Changing a minibinder against a MazG protein from Streptomyces cinnamoneus

The target is the NTP pyrophosphohydrolase MazG putative catalytic core domain-containing protein of Streptomyces cinnamoneus, possibly a single domain of it. All structures and binding effects here are computed estimates, and none has been tested by experiment.

Target sequence: MNTLAEAEDLWETVRRIKQFTDERRNLPQDMTLLLRLAKMQEELGELSQALIGAKGWNPRKGISHTQEDVLKETCDVILTAMVTLVTLTDDPGQAFDEHLDHIERRWKDHLRAEPGR

Starting design, 90 residues: MEEEIKEILERMFEIALQMQDVTGKIAENYIENGSDEELLDLYDKLNDLWKKFVKILFGKLDEDSIEELREILDELEEVLEEIEEELENN

Structure prediction before any mutation:
């Protein structure tokens, strides 16, 4: 992870993307979250298509995508989830860091649950 | 207009849940039965329709675009039925 200043630049960029998107629509606020669900579904679909295409799992279409396409679509999934997070809170960096700390503590507790047996 | 948009979003939510369900079933079918070209083509069509739906939904909404959204929701439901039928054949 880069410096704290670079992490704040990332979330500010995401917030600007969210603001640009919201200014182009005339929907009530509670419906905006359903639009974020729709966008996440789209990005998961594109990632699925890229993965199927990169692995050649559809014999009729063969290899139609690259590993770089899978990487790009993965980044898009991450970005759309970040846009949702900045919609839910004014401090997305803190919210994410607190949850990451929670997950890490659970992981360490699992490692300690096997005390030599 | 707002009531029409609410109805579209309610249908959208139900369809999104069905898409999540079939995604899991398609993955399980591939693991258990190998490639099913018709199933994967239908899945591709399903995702392409959803992409088109979201593009219109994120644009300017008027009566013409709302009717187009309804048509795409109808197509999504038809493709979901085809997917379920193909899954039953395996």
């Amino acid at each position: 992870m880069n410096t704290l200043a670079e992490a704040e630049d990332l979330w500010e960029t995401v917030r600007r993307i969210k603001q640009f998107t919201d200014e182009r629509r005339n929907l009530p606020q509670d419906m905006t979250l359903l639009l974020r669900l729709a966008k996440m579904q789209e990005e998961l679909g594109e990632l699925s298509q890229a993965l199927i295409g990169a692995k050649g799992w559809n014999p009729r279409k063969g290899i139609s995508h690259t590993q770089e396409d899978v990487l790009k679509e993965t980044c898009d999934v991450i970005l759309t989830a970040m846009v949702t997070l900045v919609t839910l809170t004014d401090d997305p960096g803190q919210a994410f860091d607190e949850h990451l700390d929670h997950i890490e503590r659970r992981w360490k507790d699992h490692l300690r649950a096997e005390p030599g047996r | 207009m707002e009531e029409e948009i609410k109805e579209i979003l309610e249908r959208m939510f139900e369809i999104a849940l069905q898409m999540q369900d079939v995604t899991g079933k398609i993955a399980e079918n591939y693991i258990e039965n190998g490639s099913d070209e018709e199933l994967l083509d239908l899945y591709d069509k399903l995702n392409d329709l959803w992409k088109k739906f979201v593009k219109i939904l994120f644009g300017k909404l008027d009566e013409d675009s709302i009717e187009e959204l309804r048509e795409i929701l109808d197509e999504l439901e038809e493709v979901l039925e085809e997917i379920e039928e193909e899954l039953e054949n395996n």

The binder lays two helices against the target. Its first helix covers a hydrophobic patch formed by target Leu27, Met31, Leu34 and Leu37. Its second runs from a basic loop carrying target Arg60 and Lys61, past target Gln49 and Ala38, to target Leu35 and Arg25.

Each mutant is made from the best design so far, called the working design, and compared with it. Changes are carried forward only when predicted binding improves. Target residues are labelled as such, and all others belong to the binder.

1. The mutant p.Leu40Arg + p.Trp50Leu + p.Leu57Met alters the second helix. Leu40 rests on target Asn58 and Leu57 on target Leu35, while Trp50 covers target Ala38, Gln41 and Glu42 and hydrogen-bonds to that alanine's backbone. Under these changes, predicted affinity moves sharply downward. The mutant cannot be placed reliably. Losing the tryptophan's broad ring and hydrogen bond is a plausible cause, though not an isolated one.

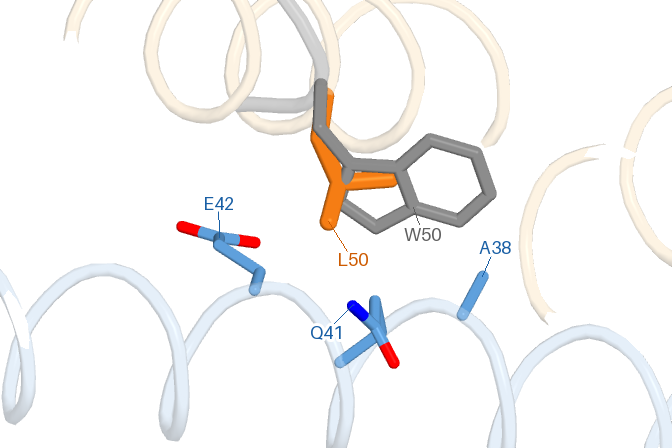
The p.Trp50Leu change, laid onto the earlier design's pose, with the old side chain gray, the new one orange, and target Ala38, Gln41 and Glu42 blue. Only one of the repeated predictions is pictured each time, with dashes for its possible hydrogen bonds; the text counts only contacts that most of the models share.

2. In p.Met19His + p.Ser35Leu + p.Tyr43Asn, the outgoing Met19 touches target Gln41, and Tyr43 lies against target Ser48 and Ile52. Ser35, in the loop between the helices, meets target Pro59 and hydrogen-bonds to the backbone of target Trp57. This mutant is predicted to bind far less avidly than the working design. Its placement is uncertain, but leucine cannot replace serine's hydroxyl, and the other changes give up hydrophobic surface. Either loss could matter.

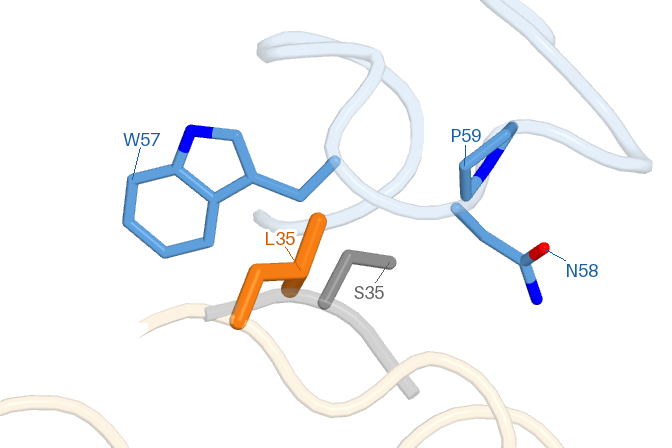
The p.Ser35Leu change beside target Trp57, Asn58 and Pro59.

3. The change p.Asp41Glu lengthens a second-helix acid that hydrogen-bonds to target Asn58 and forms salt bridges with target Arg60 and Lys61. The prediction flags a possible affinity loss. Glu41 engages only target Arg60, suggesting that one extra methylene carries the carboxylate beyond the spot where it reaches all its partners.

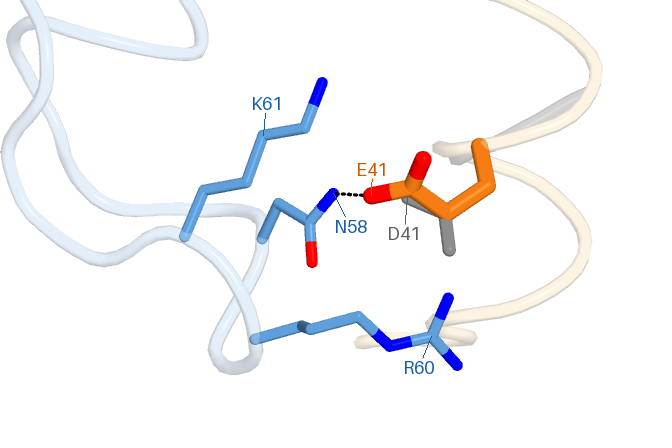
The p.Asp41Glu change with target Asn58, Arg60 and Lys61.

4. The mutant p.Gln20His + p.Leu40Met + p.Lys51His spans both helices. Gln20 grazes target Gln41, Leu40 meets target Asn58, and Lys51 lies along target Glu42 and Glu46, pairing with the latter's charge. Note that these changes are expected to weaken the complex. No dependable pose emerges, although histidine, shorter and mostly neutral, is probably a poor substitute for lysine beside these acids.

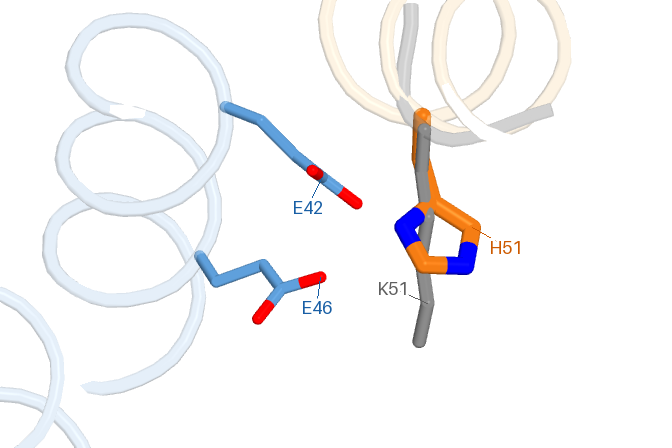
The p.Lys51His change near target Glu42 and Glu46.

5. With p.Phe13Thr, a small polar residue replaces a first-helix ring that leans on target Leu37. Predicted binding afterward is about unchanged, tentatively, so Phe13 stays. Thr13 only skims target Leu34 and Leu37, and Asp41 loses its salt bridge to target Lys61. The ring seems to contribute little in this setting.

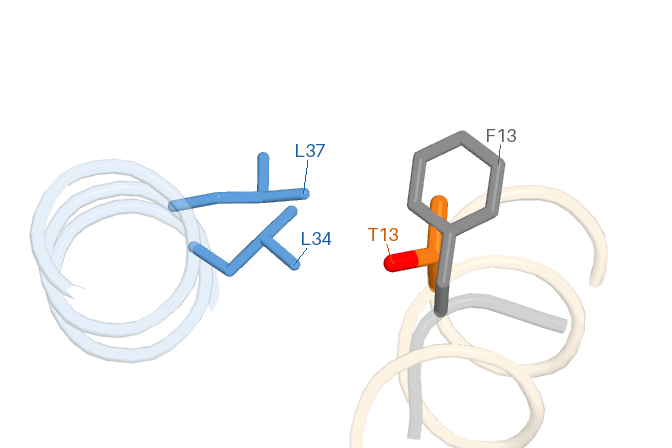
The p.Phe13Thr change beside target Leu34 and Leu37.

6. The change p.Asn47Ser shortens a second-helix residue that sits against target Gly45 and Gln49. Under it, computed affinity moves downward. Ser47 reaches only target Gln49, and the backbone hydrogen bond between Asp44 and that glutamine disappears. Asparagine may better fill the space over the target's glycine, which has no side chain.

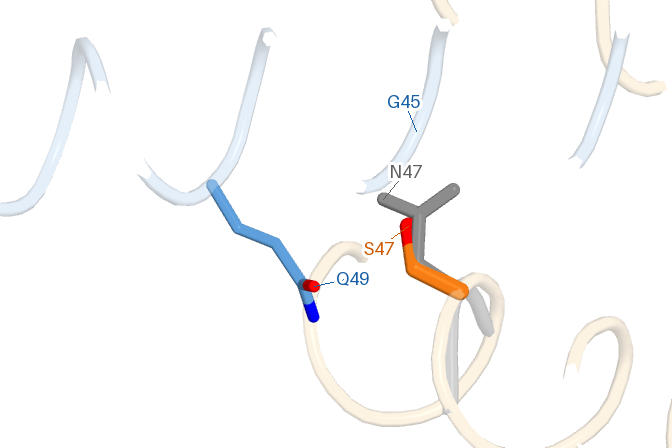
The p.Asn47Ser change with target Gly45 and Gln49.

7. In p.Gln20His + p.Leu40Glu + p.Val54Glu, Gln20 starts at the fringe of target Gln41, Leu40 against target Asn58, and second-helix Val54 against target Ala38 and Glu42. By prediction, the mutant should bind far less avidly than the working design. Its contacts cannot be trusted, but burying carboxylates is costly, and Glu54 might also repel target Glu42.

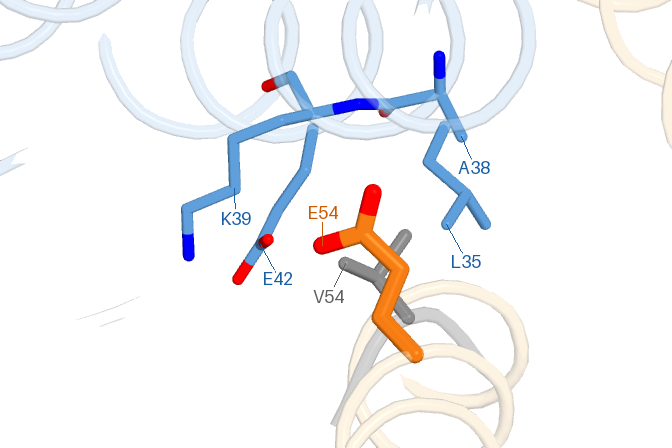
The p.Val54Glu change among target Leu35, Ala38, Lys39 and Glu42.

8. The change p.Glu37Lys reverses a charge early in the second helix, where Glu37 rests on target Pro59 and Arg60 and salt-bridges to the arginine. The model flags a possible loss of affinity. Lys37 hardly reaches the loop, and Asp41 loses its bridge to target Lys61. A positive charge is probably unwelcome beside this basic stretch.

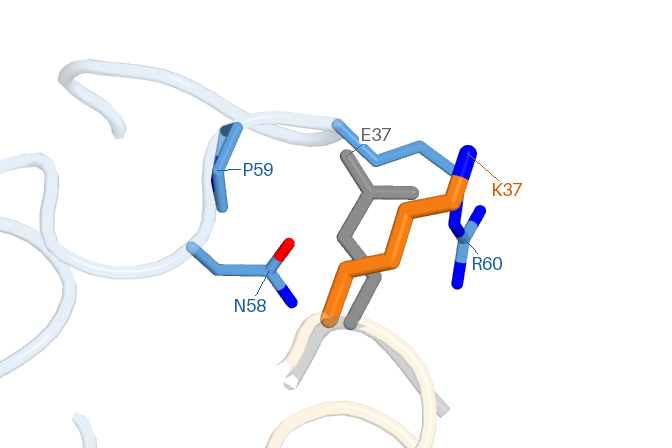
The p.Glu37Lys change near target Asn58, Pro59 and Arg60.

9. The mutant p.Trp50Thr + p.Lys51Arg + p.Phe58Glu replaces the ring over target Ala38, the lysine paired with target Glu46, and a ring lying on target Arg25 and Leu35. Note that a weaker complex is expected. Thr50 loses target Ala38, as does Met12, and Arg51 trades the salt bridge for a hydrogen bond to target Gln49. Glu58 pairs with target Lys39 but approaches the like charge of target Glu42. Any of the changes could be responsible.

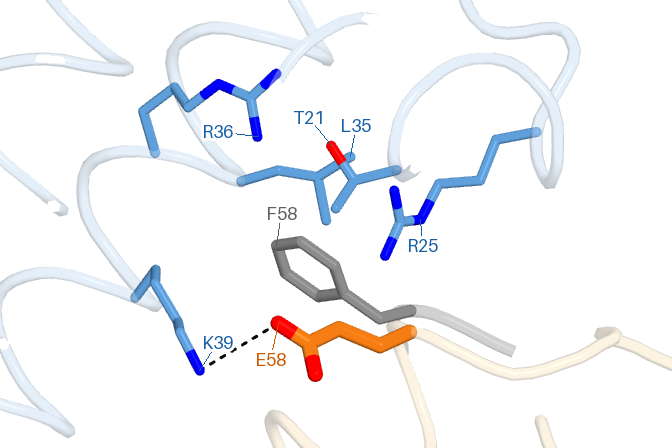
The p.Phe58Glu change among target Thr21, Arg25, Leu35, Arg36 and Lys39.

10. The change p.Phe58Asp puts a short acid at the end of the second helix, replacing the ring against target Arg25 and Leu35. Predicted binding is improved, tentatively, and this mutant becomes the working design. Asp58 bridges target Arg25 and Lys39 while still touching target Leu35. Leu61 gains a backbone hydrogen bond to target Asn26, though Asp44 loses a hydrogen bond to target Gln49. Charge pairing appears to suit this site better than aromatic packing.

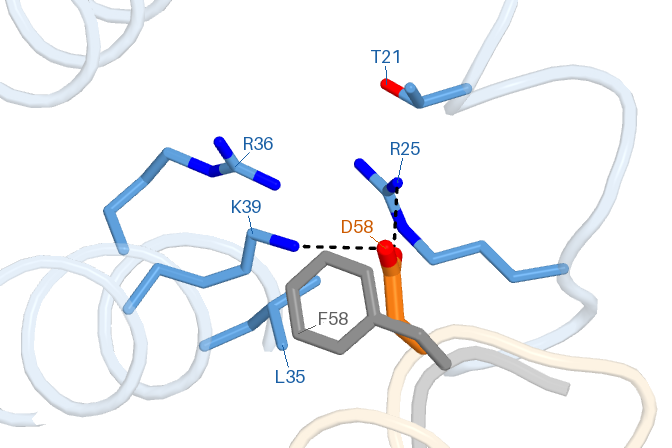
The p.Phe58Asp change among target Thr21, Arg25, Leu35, Arg36 and Lys39.

11. The change p.Glu37Ala trims a glutamate that touches target Pro59 and now holds target Arg60 by both a salt bridge and a hydrogen bond to its backbone. Under it, modelled affinity moves upward, and Ala37 joins Asp58 in the working design. Alanine still nestles against target Pro59 and Arg60, and Leu40 gains contact with target Ile52. The acid is apparently dispensable: a small neutral residue may keep the fit without the repulsion suspected for lysine.

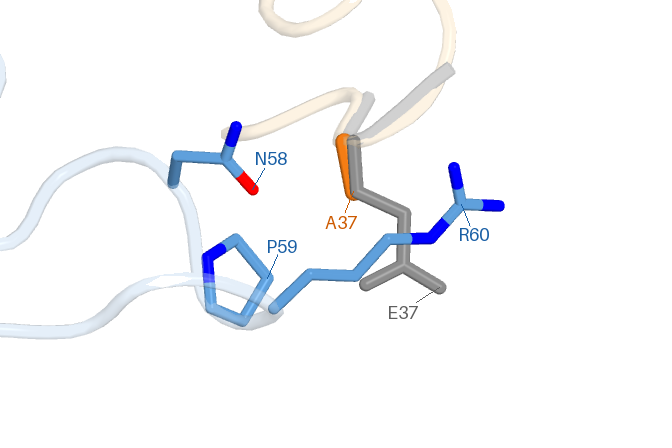
The p.Glu37Ala change near target Asn58, Pro59 and Arg60.

12. In p.Met12Tyr + p.Leu40Met + p.Asp44His, the original Met12 covers target Leu34 and Ala38, and Leu40 meets target Ile52, Trp57 and Asn58. Asp44 hydrogen-bonds to target Gln49 and pairs with target Lys61. This mutant is expected to bind much less avidly than the working design. Tyr12 hydrogen-bonds to the target backbone, Met40 keeps the same neighbours, and His44 holds target Gln49 but lacks the salt bridge. That loss may outweigh the new hydrogen bonds.

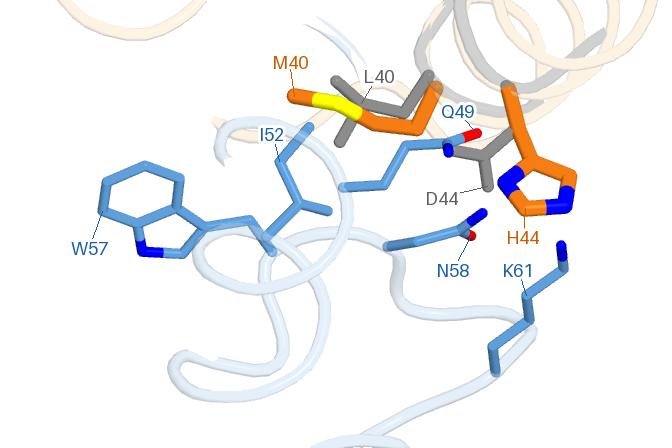
The p.Leu40Met + p.Asp44His changes with target Gln49, Ile52, Trp57, Asn58 and Lys61.

13. The mutant p.Glu2Leu + p.Met12Ile + p.Lys51Arg replaces an acid near target Asp30, the methionine on target Leu34 and Ala38, and the lysine bridging to target Glu46. The prediction flags a possible large affinity loss. Leu2 just brushes target Met31, and Arg51 keeps the bridge, but Ile12 makes no lasting contact and Asp58 loses packing against target Leu35 and Lys39. Isoleucine's shorter reach may be part of the cause.

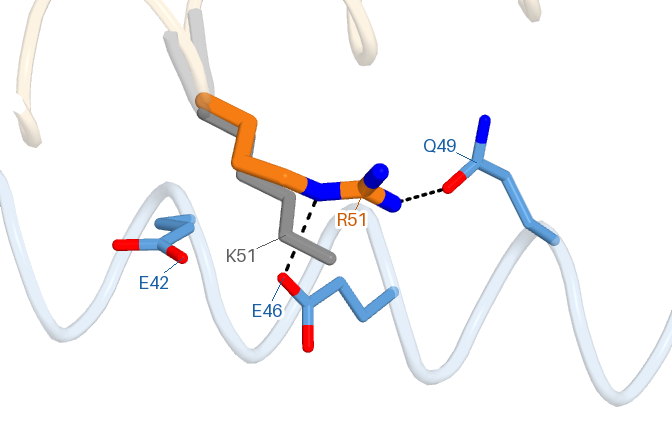
The p.Lys51Arg change beside target Glu42, Glu46 and Gln49.

14. Before p.Tyr30Ile + p.Val54Leu + p.Gly59Ala, first-helix Tyr30 touches and hydrogen-bonds to target Trp57, and Val54 fits against target Ala38, Lys39 and Glu42. Gly59, in a loop, skims target Arg24, Arg25 and Asn26. Note that the changes are expected to weaken the complex greatly. Ile30 keeps the packing without the hydrogen bond, Leu54 loses target Lys39, and Ala59 remains peripheral. The missing hydroxyl, added bulk or a stiffer loop could each contribute.

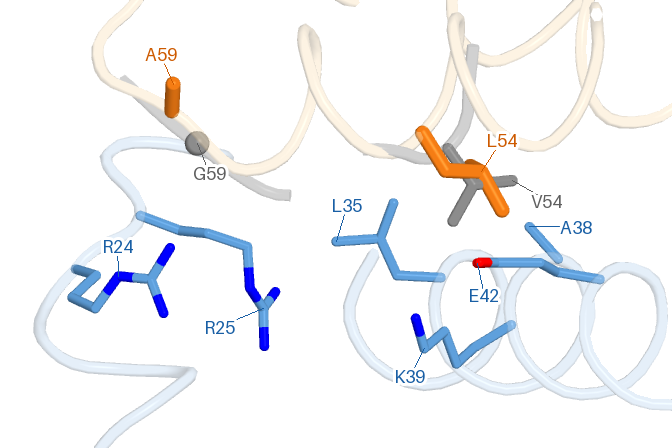
The p.Val54Leu + p.Gly59Ala changes with target Arg24, Arg25, Leu35, Ala38, Lys39 and Glu42.

15. The mutant p.Met12Val + p.Gln20His + p.Asp48Ser alters the methionine on target Leu34 and Ala38, along with Gln20 and Asp48, which hydrogen-bond to target Gln41 and Gln49 respectively. Computed binding afterward is much reduced, tentatively. His20 and Ser48 preserve those bonds, whereas Val12 finds no stable partner. This again hints that position 12 needs reach, though it has not been changed alone.

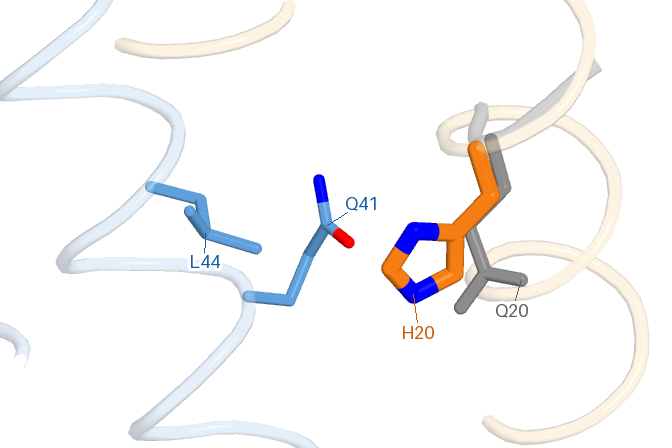
The p.Gln20His change near target Gln41 and Leu44.

16. The mutant p.Leu40Val + p.Asp44Leu + p.Trp50Phe replaces the leucine on target Ile52, Trp57 and Asn58, the acid linking target Gln49 and Lys61, and the ring bonded to target Ala38. Under these changes, predicted affinity falls steeply. Val40 retains only target Asn58, Leu44 merely rests on target Gln49, and Phe50 packs without a hydrogen bond. Asp41 and Asp48 also lose polar contacts, suggesting that packing cannot substitute for this network.

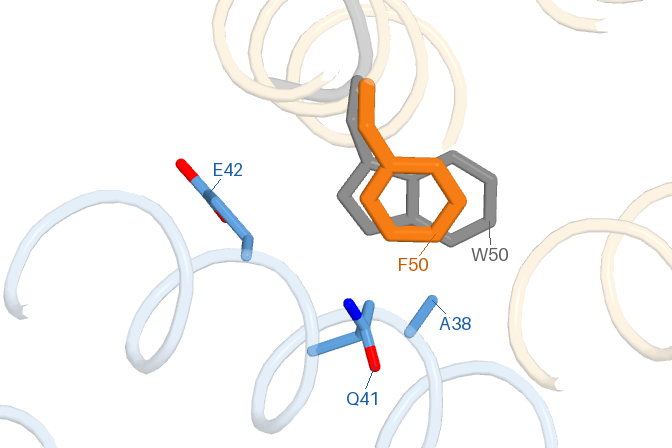
The p.Trp50Phe change beside target Ala38, Gln41 and Glu42.

17. In p.Gln20Lys + p.Glu38Val + p.Asp44Asn, the outgoing Gln20 hydrogen-bonds to target Gln41, second-helix Glu38 pairs with target Arg60, and Asp44 links target Gln49 and Lys61. The mutant is predicted to bind far less avidly than the working design. Lys20 and Val38 scarcely meet their partners, and Asn44 keeps only the backbone hydrogen bond with target Gln49. Removing acids opposite the basic loop is a likely contributor.

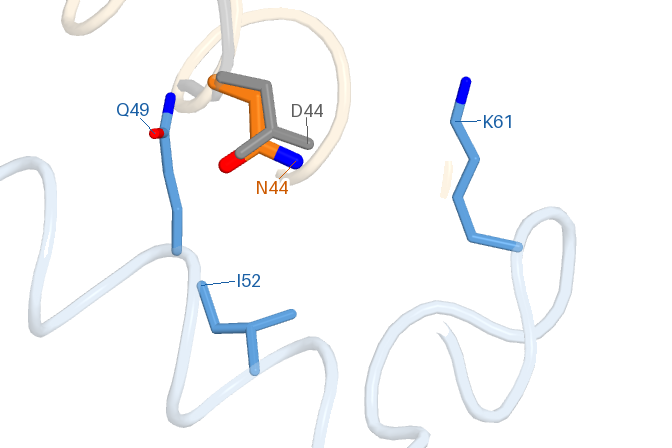
The p.Asp44Asn change with target Gln49, Ile52 and Lys61.

18. The change p.Asp41Gln substitutes a neutral amide for the acid that joins target Asn58, Arg60 and Lys61. A possible affinity loss is flagged in the model. Gln41 makes just a hydrogen bond to target Arg60. Since glutamate keeps the charge and also falls short, aspartate's length seems to matter.

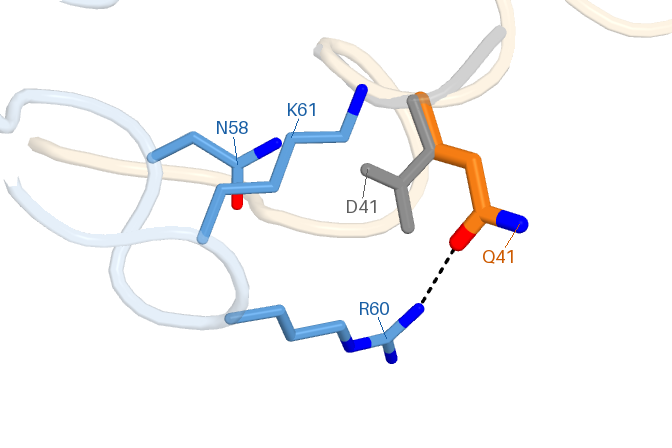
The p.Asp41Gln change with target Asn58, Arg60 and Lys61.

19. Before p.Leu9Gly + p.Ala16Ile + p.Asp48Asn, first-helix Leu9 lies on target Met31 and Leu34, Ala16 grazes target Gln41, and Asp48 hydrogen-bonds to target Gln49. Predicted binding afterward is improved, tentatively, and all three changes are kept. Gly9 gives up most of the leucine's contact, but Ile16 settles against target Leu37 and Ala38, Asn48 keeps the hydrogen bond, and Ile5, Phe13 and Met19 gain packing. The first helix may sit more snugly, although no single change can take the credit.

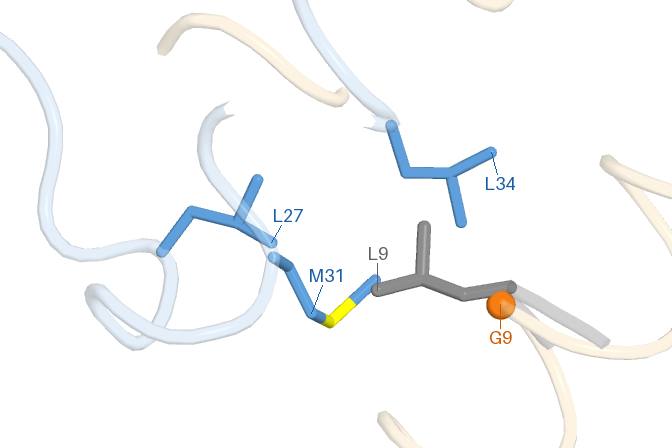
The p.Leu9Gly change near target Leu27, Met31 and Leu34.

The best design overall carries p.Leu9Gly + p.Ala16Ile + p.Glu37Ala + p.Asp48Asn + p.Phe58Asp. Its interface is modelled with confidence, and it is predicted to bind far better than the starting design.

Final sequence: MEEEIKEIGERMFEIILQMQDVTGKIAENYIENGSDAELLDLYDKLNNLWKKFVKILDGKLDEDSIEELREILDELEEVLEEIEEELENN

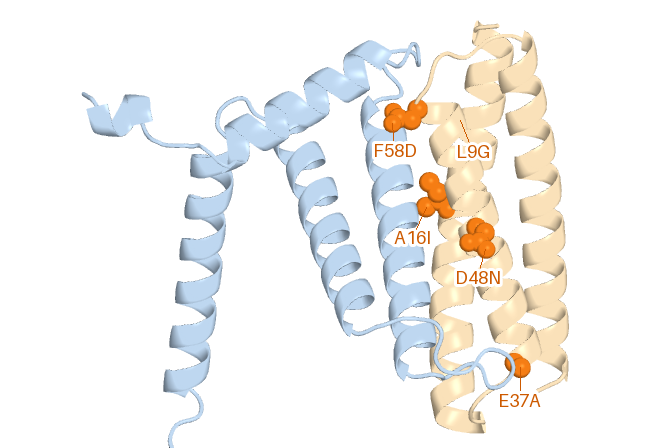
The whole final complex, with the target pale blue, the binder pale orange and the side chains that differ from the start as orange spheres.

Against this target, the predictions favor well-placed acids at both ends of the binder's second helix. Asp58 pairs with target Arg25 and Lys39, while Glu38, Asp41 and Asp44 face target Arg60 and Lys61. Single changes support aspartate over phenylalanine at 58 and over longer side chains at 41, as well as asparagine over serine at 47. They also favor alanine at 37, so not every salt bridge appears worth keeping.

Between these ends, the favored design covers target Leu34, Leu37 and Ala38 with hydrophobic side chains: a long Met12, branched Ile16 and Val54, and Trp50 with its hydrogen bond to the target backbone. Tyr30 and Leu40 sit against target Trp57, and Lys51 lies along target Glu42 and Glu46. These preferences are less certain because they come from combined changes, while position 13 tolerates threonine. The predictions argue against lysine at 37 and longer residues at 41 and, more cautiously, against removing the acid at 44, shortening residue 12 or replacing the tryptophan at 50.